Side-chain edits in a nanobody directed at a DUF480 domain-containing protein

This site asks a binder to cover a hydrophobic surface while accommodating the charged groups that border it. The target, a DUF480 domain-containing protein from Enterobacteriaceae, presents helical leucines and valines beside glutamates, a lysine and a loop with exposed backbone. The sequence used may be a single domain of the protein.

Target: MNQRSLTPLEARVLAVLVEKESTVPDSYPLSANALTAGCNQKTARDPVMDVSEAEVLAAVEELKALH

Starting nanobody: QVQLQESGGGLVQAGGSLRLSCAASGSTSGIYAMGWYRQAPGKEREFVAGISSLGSTDYADSVKGRFTISRDNAKNTVYLQMNSLKPEDTAVYYCAVIKTIGLGMGSYREEHMDYWGQGTQVTVSS

Modelled complex:
């Protein structure tokens, strides 16, 4: 359907959700705070990010629009 | 533990207007989106309108141009202004919220709502 490249943050958000659904299902789905912490994780992330909760939620909105 | 209280329902003549309110209380930090659903007798519950914490709105086709959703973040309250009401709008209207984000939550699907209100009756007489 709509096919644009994801921004780096949008890709990180999806990756964190996939990871957490599989690895910690009892804590999934995630609060906005937990999702932001996952995006900013210092380990197992390349690049390491330092994004705000507002930026993460904006990325979630864009991902919802892409379906 | 979020509690949702709808108000503003009632009886109105066709062509009239109502404004519904839904106040969220309890653990309200982190509410991502709030929305309205309705269920008419003998029908499945259907999405009406939703609004995100960033102000993005979405509407069912049957209400576009007649209904307006808005929110007051300071009060954790969402409003549904319903204009040009029709008998087909007769239903119980439910408020719902999303607090969690997961894969597949890209729409206002009923199964993605984390908390629901008890509902308020709207009756539109011909």
């Amino acid at each position: 359907m709509n096919q644009r490249s994801l921004t780096p943050l949008e890709a990180r958000v999806l990756a964190v959700l996939v990871e957490k659904e599989s690895t910690v299902p009892d804590s999934y789905p995630l609060s906005a705070n937990a999702l932001t912490a996952g995006c900013n994780q210092k380990t197992a992330r390349d690049p390491v990010m330092d994004v705000s909760e507002a930026e993460v939620l904006a990325a979630v909105e864009e991902l919802k629009a892409l379906h | 533990q979020v509690q949702l209280q709808e108000s503003g329902g009632g009886l109105v003549q066709a062509g009239g207007s109502l404004r519904l309110s839904c106040a969220a209380s309890g653990s309200t930090s982190g509410i991502y989106a709030m929305g309205w659903y309705r269920q008419a007798p003998g029908k499945e519950r259907e999405f009406v309108a939703g609004i995100s914490s960033l102000g993005s709105t979405d509407y069912a086709d049957s209400v576009k141009g007649r209904f307006t959703i808005s929110r007051d973040n300071a009060k954790n309250t969402v409003y549904l202004q319903m204009n040009s009401l029709k008998p087909e709008d007769t239903a119980v209207y439910y408020c719902a919220v999303i607090k969690t984000i997961g894969l597949g939550m890209g729409s206002y699907r009923e199964e993605h709502m984390d908390y629901w209100g008890q509902g308020t009756q709207v009756t539109v007489s011909s």

Residues are numbered sequentially along each chain, not by an antibody convention. All structures and changes in binding are computational predictions, not measurements.

In the starting model, the nanobody's Tyr32 (CDR1), Ser52 and Leu54 (CDR2) gather around target Glu61. In CDR3, Thr100 and Ile101 follow the target loop at Pro29 and Leu30, while Leu103 and Met105 lie against the helices. Each variant carries one edit to the nanobody and is compared with the current lead, initially the starting design.

Variant 1. Glutamate in place of Asp58, in CDR2, is predicted to improve binding. The aspartate has no stable contact with the target, whereas the glutamate just reaches target Lys64. Its extra methylene probably brings the negative charge closer to the lysine's amine. The edit is carried forward.

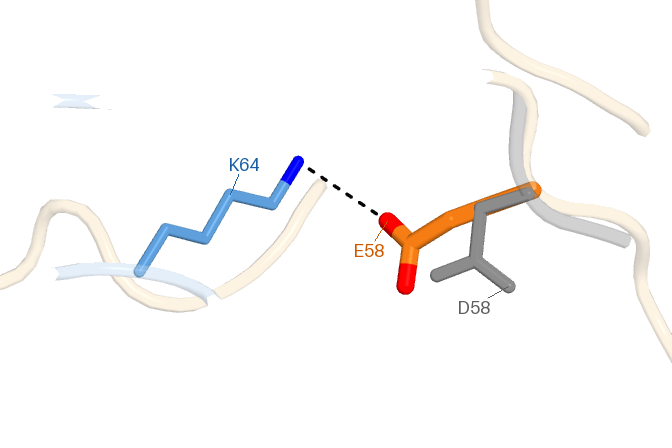
Glutamate in place of Asp58 near target Lys64, with the old side chain in gray, the new one in orange and the target in blue. Dashes in these pictures mark polar contacts in a single prediction; the text counts only contacts that most of the models share.

Variant 2. With isoleucine in place of Leu103, in CDR3, the design ranks far worse. The leucine rests on target Leu17 and Val18, and its backbone hydrogen-bonds to target Tyr28. The variant yields no reliable bound structure. Isoleucine is similarly hydrophobic, so its branching next to the backbone may be the difficulty.

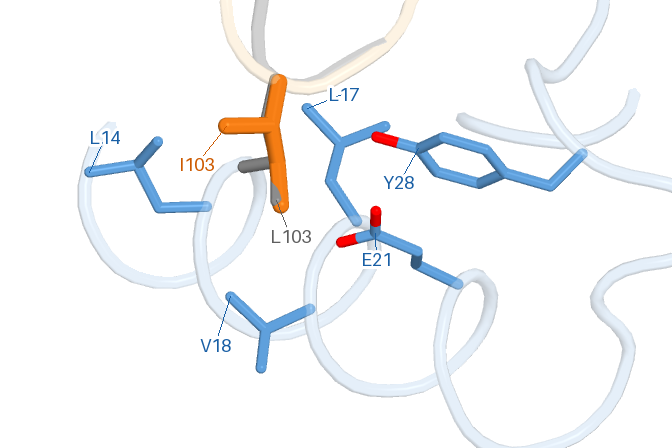
Isoleucine in place of Leu103, with target Leu14, Leu17, Val18, Glu21 and Tyr28.

Variant 3. Histidine in place of Lys99, in CDR3, ranks lower. The lysine grazes target Leu30, Ser31 and Ala32, and the histidine only Ser31. A long, flexible chain may suit this loop edge better than a ring, although such faint contacts are weak evidence.

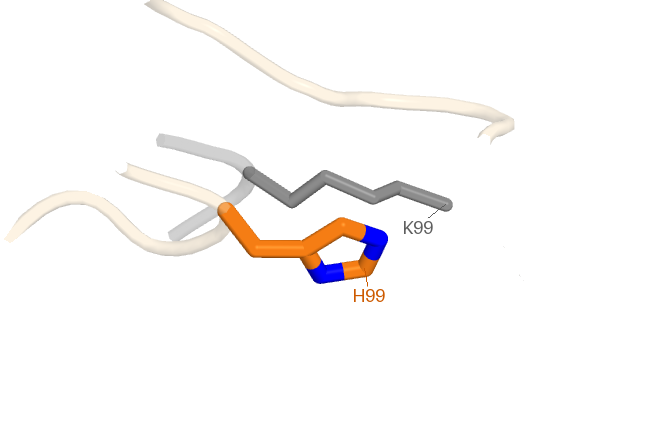
Histidine in place of Lys99, with no target residue near enough to be drawn.

Variant 4. Glutamate in place of Arg109, in CDR3, ranks better. Neither residue makes a lasting contact with the target. Elsewhere, the nanobody's Met105 gains target Leu17 and its Ile101 loses target Ala32. The charge reversal may act through the conformation of CDR3, but the contacts do not establish a cause. This variant becomes the current lead, retaining Glu58.

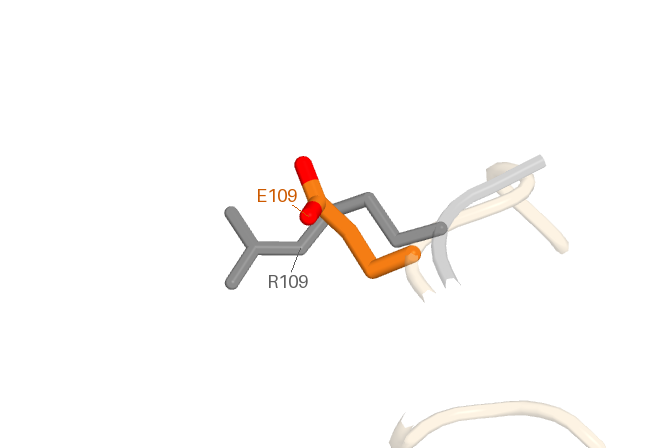
Glutamate in place of Arg109, with no target residue within drawing range.

Variant 5. Glycine in place of Leu54, in CDR2, is predicted to impair binding greatly. The leucine covers target Leu57, Ala58 and Glu61, while glycine only brushes Glu61. The salt bridge that the current lead's Glu58 makes with target Lys64 also disappears, as do Met105's contacts with target Leu17 and Lys64. Ile101 gains target Leu17 and Ala32, which apparently cannot make up for uncovering the helix.

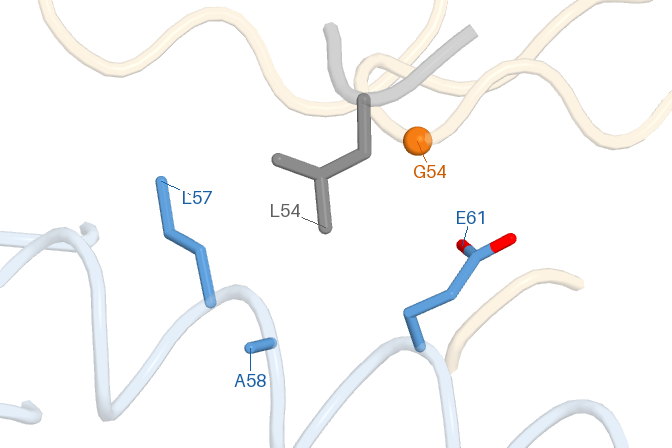
Glycine in place of Leu54, beside target Leu57, Ala58 and Glu61.

Variant 6. Alanine in place of Tyr32, in CDR1, makes the nanobody much less likely to bind, by the model. The tyrosine lies against target Leu57, Val60 and Glu61 and hydrogen-bonds to that glutamate. With alanine, no dependable complex emerges. A methyl group is presumably too small to cover this part of the helix.

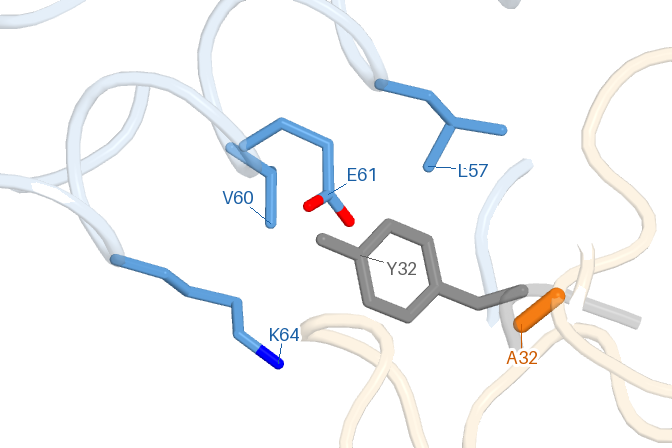
Alanine in place of Tyr32, with target Leu57, Val60, Glu61 and Lys64.

Variant 7. Leucine in place of Tyr32 is inferior by the score. It keeps contact with target Leu57 but gives up Val60 and Glu61, including the hydrogen bond. The nanobody's Glu58 loses its salt bridge, and Ile101 replaces Met105 against target Leu17. Hydrophobic bulk seems to recover only part of the tyrosine's contribution in this design.

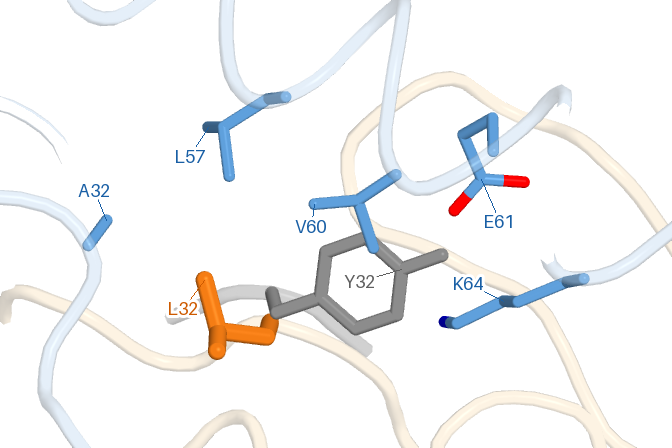
Leucine in place of Tyr32, with target Ala32, Leu57, Val60, Glu61 and Lys64.

Variant 8. With lysine in place of Leu54, the design ranks far lower. The lysine stays against target Glu61 and forms a salt bridge with target Glu62, but leaves Leu57 and Ala58. The nanobody's Ile101 picks up target Leu17 and Ala32. An exposed ion pair, competing with water, is probably a poor exchange for the leucine's nonpolar contacts.

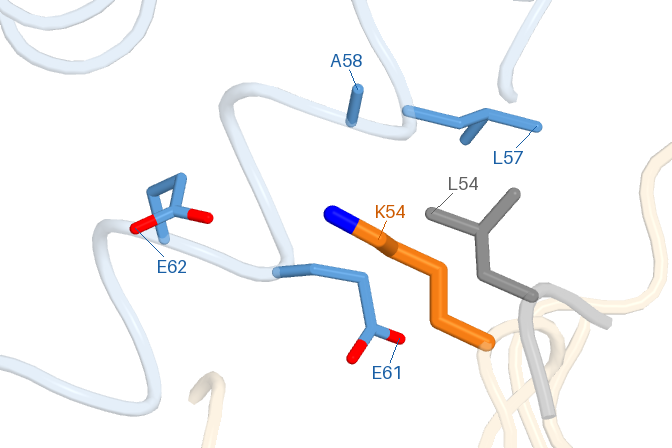
Lysine in place of Leu54, with target Leu57, Ala58, Glu61 and Glu62.

Variant 9. Tryptophan in place of Tyr108, in CDR3, ranks much worse. The tyrosine lightly touches target Lys64, and the tryptophan has no consistent partner. Ile101 gains target Ala32, but Glu58 loses its salt bridge and Met105 leaves target Leu17. The larger ring may disturb neighboring nanobody residues, since its own lost contact seems too small to explain the drop.

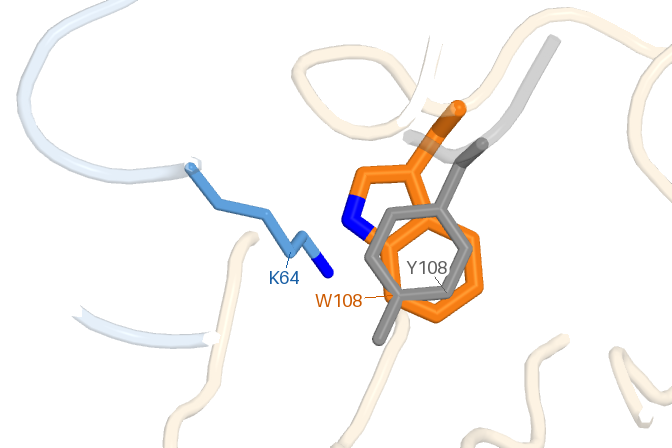
Tryptophan in place of Tyr108, near target Lys64.

Variant 10. Tryptophan in place of Ser53, in CDR2, is predicted to impair binding. The serine skims target Leu57, while the indole settles on target Ala54 and Ala58. In CDR3, Ile101 gains target Ala32 and Met105 loses target Leu17. Added bulk at the rim may shift the nanobody enough to outweigh the new contacts.

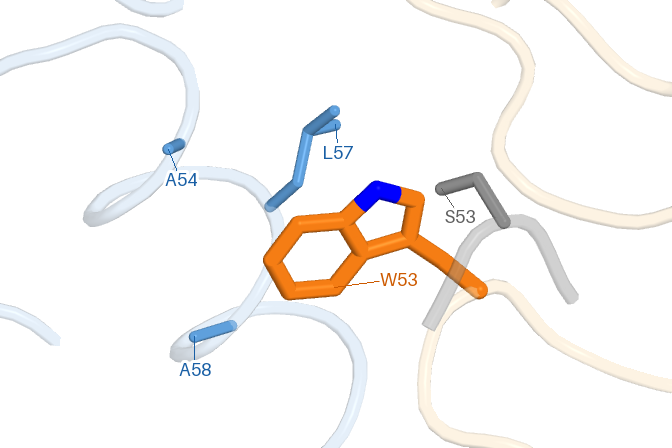
Tryptophan in place of Ser53, with target Ala54, Leu57 and Ala58.

Variant 11. Phenylalanine in place of Met105, in CDR3, is superior by the score. In the current lead, the methionine contacts target Leu17, Val60, Leu63 and Lys64. The phenylalanine gives up Val60, keeps the others and adds Leu14 and His67. A broad, rigid ring plausibly fills this largely hydrophobic space between helices more completely. The edit joins Glu58 and Glu109 in the current lead.

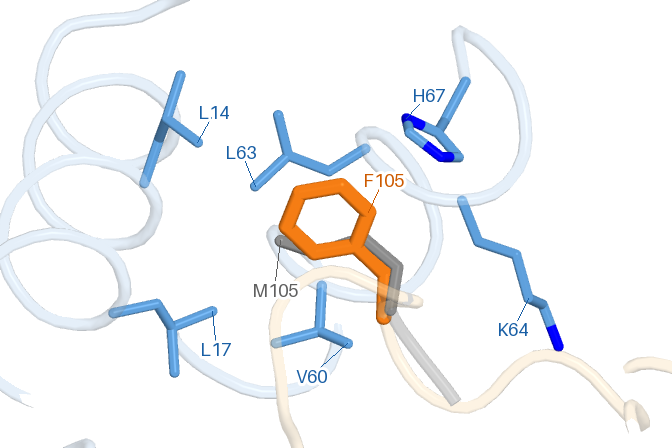
Phenylalanine in place of Met105, among target Leu14, Leu17, Val60, Leu63, Lys64 and His67.

Variant 12. Isoleucine in place of Tyr32 ranks about the same. The tyrosine now rests on target Leu57 and Glu61 and keeps its hydrogen bond, whereas isoleucine makes only glancing contact with target Ala32 and Leu57. The nanobody's Ile101 gains target Leu17 and Ala32, which may compensate. The hydrogen bond thus appears dispensable here, although alanine and leucine were tested without Phe105 and are not directly comparable. The current lead keeps its tyrosine.

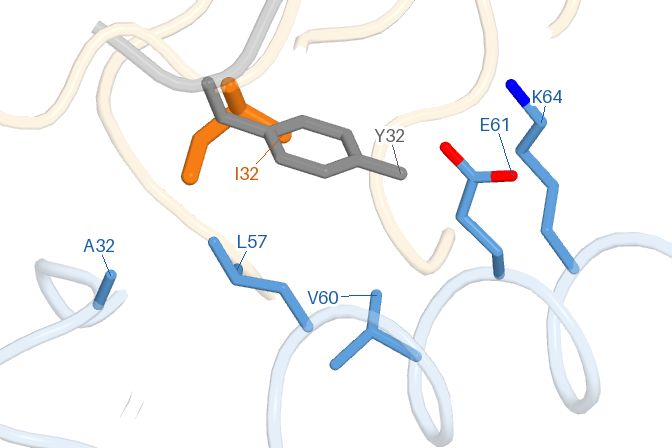
Isoleucine in place of Tyr32, with target Ala32, Leu57, Val60, Glu61 and Lys64.

Variant 13. Glutamate in place of Phe105 is far less likely to bind, by the model. The ring that lies among target Leu14, Leu17, Leu63, Lys64 and His67 is removed, and no credible binding arrangement is found. Burying a carboxylate among leucines would be costly, even with a lysine nearby.

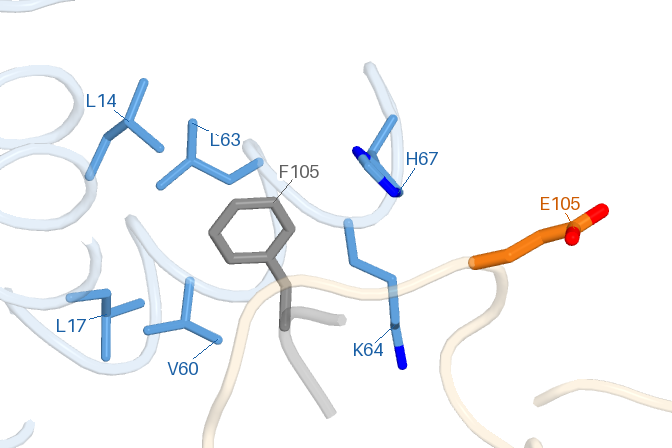
Glutamate in place of Phe105, laid onto the earlier design's pose, with target Leu14, Leu17, Val60, Leu63, Lys64 and His67.

Variant 14. Asparagine in place of Leu103 ranks worse. It preserves the backbone hydrogen bond to target Tyr28 and adds hydrogen bonds to target Glu21 and Tyr28, but no longer covers Leu17 and Val18. Polar bonds apparently do not repay that loss. Asparagine branches at the same carbon as leucine, which may explain why it keeps a defined pose where isoleucine does not.

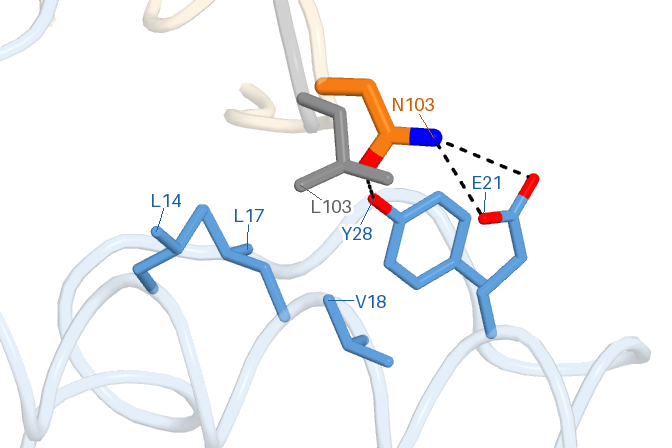
Asparagine in place of Leu103, with target Leu14, Leu17, Val18, Glu21 and Tyr28.

Variant 15. Isoleucine in place of Thr100, in CDR3, is markedly inferior by the score. Both residues lie against target Pro29 and Leu30. Elsewhere in the nanobody, Tyr32 gains target Val60, Ile101 gains target Ala32, and Leu54 loses target Leu57. These shifts do not clearly account for so large a decline, and threonine's hydroxyl or smaller size may matter.

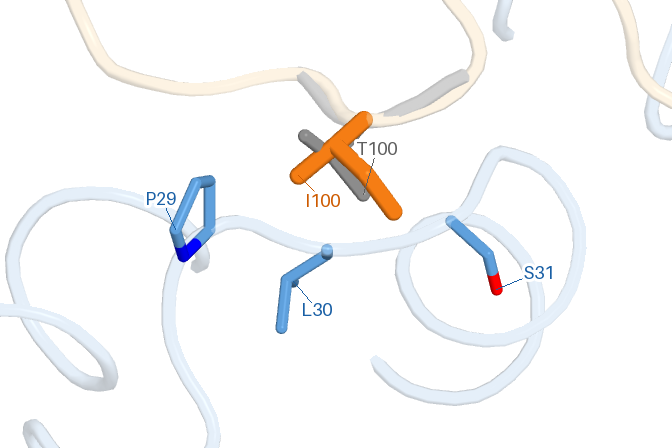
Isoleucine in place of Thr100, beside target Pro29, Leu30 and Ser31.

Variant 16. Leucine in place of Gly102, in CDR3, ranks far lower. The glycine sits in light contact with target Leu17, Tyr28 and Pro29, and the variant cannot be placed on the target with confidence. There may be no room for a side chain between Ile101 and Leu103, which both hydrogen-bond to the target loop through their backbones.

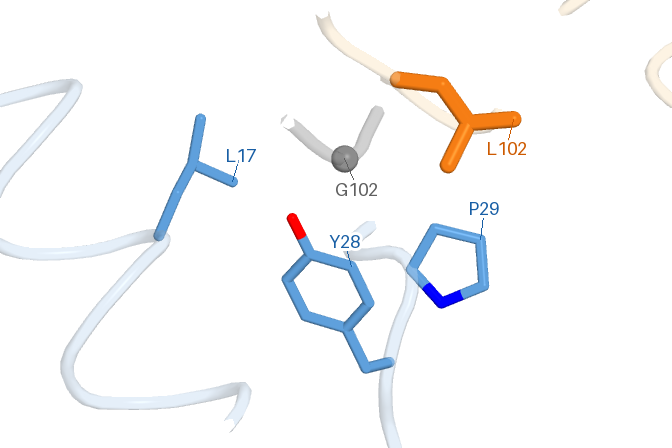
Leucine in place of Gly102, with target Leu17, Tyr28 and Pro29.

Variant 17. Alanine in place of Gly102 is predicted to impair binding severely. It presses on target Tyr28 and Pro29, where glycine makes only light contact. The nanobody's Ile101 gains target Leu17, while Phe105 loses target His67. That even a methyl group is so costly suggests a very tight fit, or a backbone conformation that favors glycine.

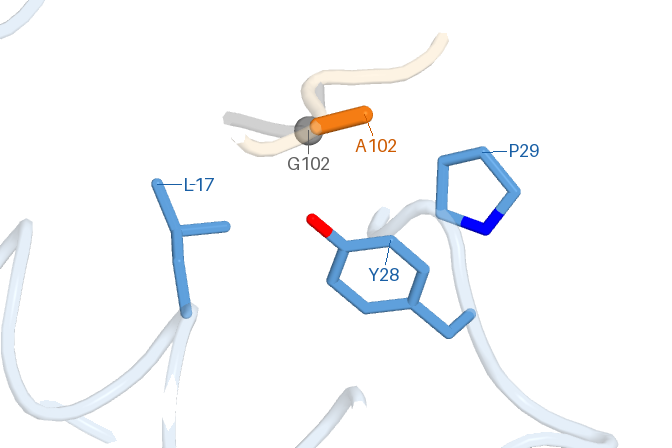
Alanine in place of Gly102, with target Leu17, Tyr28 and Pro29.

Variant 18. With valine in place of Leu54, the design ranks lower. Valine retains target Glu61 but loses Leu57 and Ala58, probably because it is too short. Glycine and lysine forfeit the same two contacts, suggesting that this position needs both reach and nonpolar character.

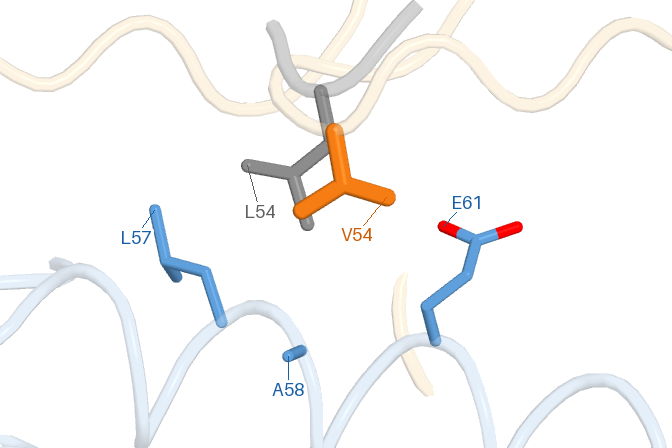
Valine in place of Leu54, with target Leu57, Ala58 and Glu61.

The best design overall is variant 11, with glutamate in place of Asp58, glutamate in place of Arg109 and phenylalanine in place of Met105. It ranks far better than the starting nanobody, and its interface is predicted with confidence.

Final nanobody: QVQLQESGGGLVQAGGSLRLSCAASGSTSGIYAMGWYRQAPGKEREFVAGISSLGSTEYADSVKGRFTISRDNAKNTVYLQMNSLKPEDTAVYYCAVIKTIGLGFGSYEEEHMDYWGQGTQVTVSS

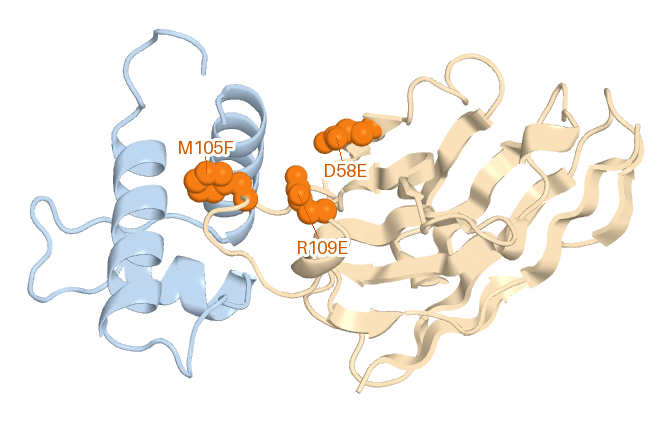
The final complex, with the target in pale blue, the nanobody in pale orange and the side chains that differ from the start as orange spheres.

The predictions favor a binder that covers this target's hydrophobic patches with closely fitting side chains. In the nanobody, that means phenylalanine at 105 between the helices, leucine at 103 on target Leu17 and Val18, and leucine at 54 on target Leu57 and Ala58. Position 32 appears to need some bulk: tyrosine serves, and isoleucine matches it when Phe105 is present. Along the target loop, the predictions favor keeping Thr100 and Gly102. Ile101, which bonds to the backbone of target Leu30, and Ser52, which hydrogen-bonds to target Glu61, also carry the modelled interface but are untested.

Charge is favored at the periphery, with the nanobody's Glu58 paired to target Lys64 and Glu109 helping for reasons that remain unclear. The predictions argue against trading nonpolar contact for polar or charged groups at nanobody positions 54, 103 and 105, and against shortening residue 54. They also disfavor isoleucine at 100 or 103, adding a side chain at 102, histidine at 99, and tryptophan at 53 or 108.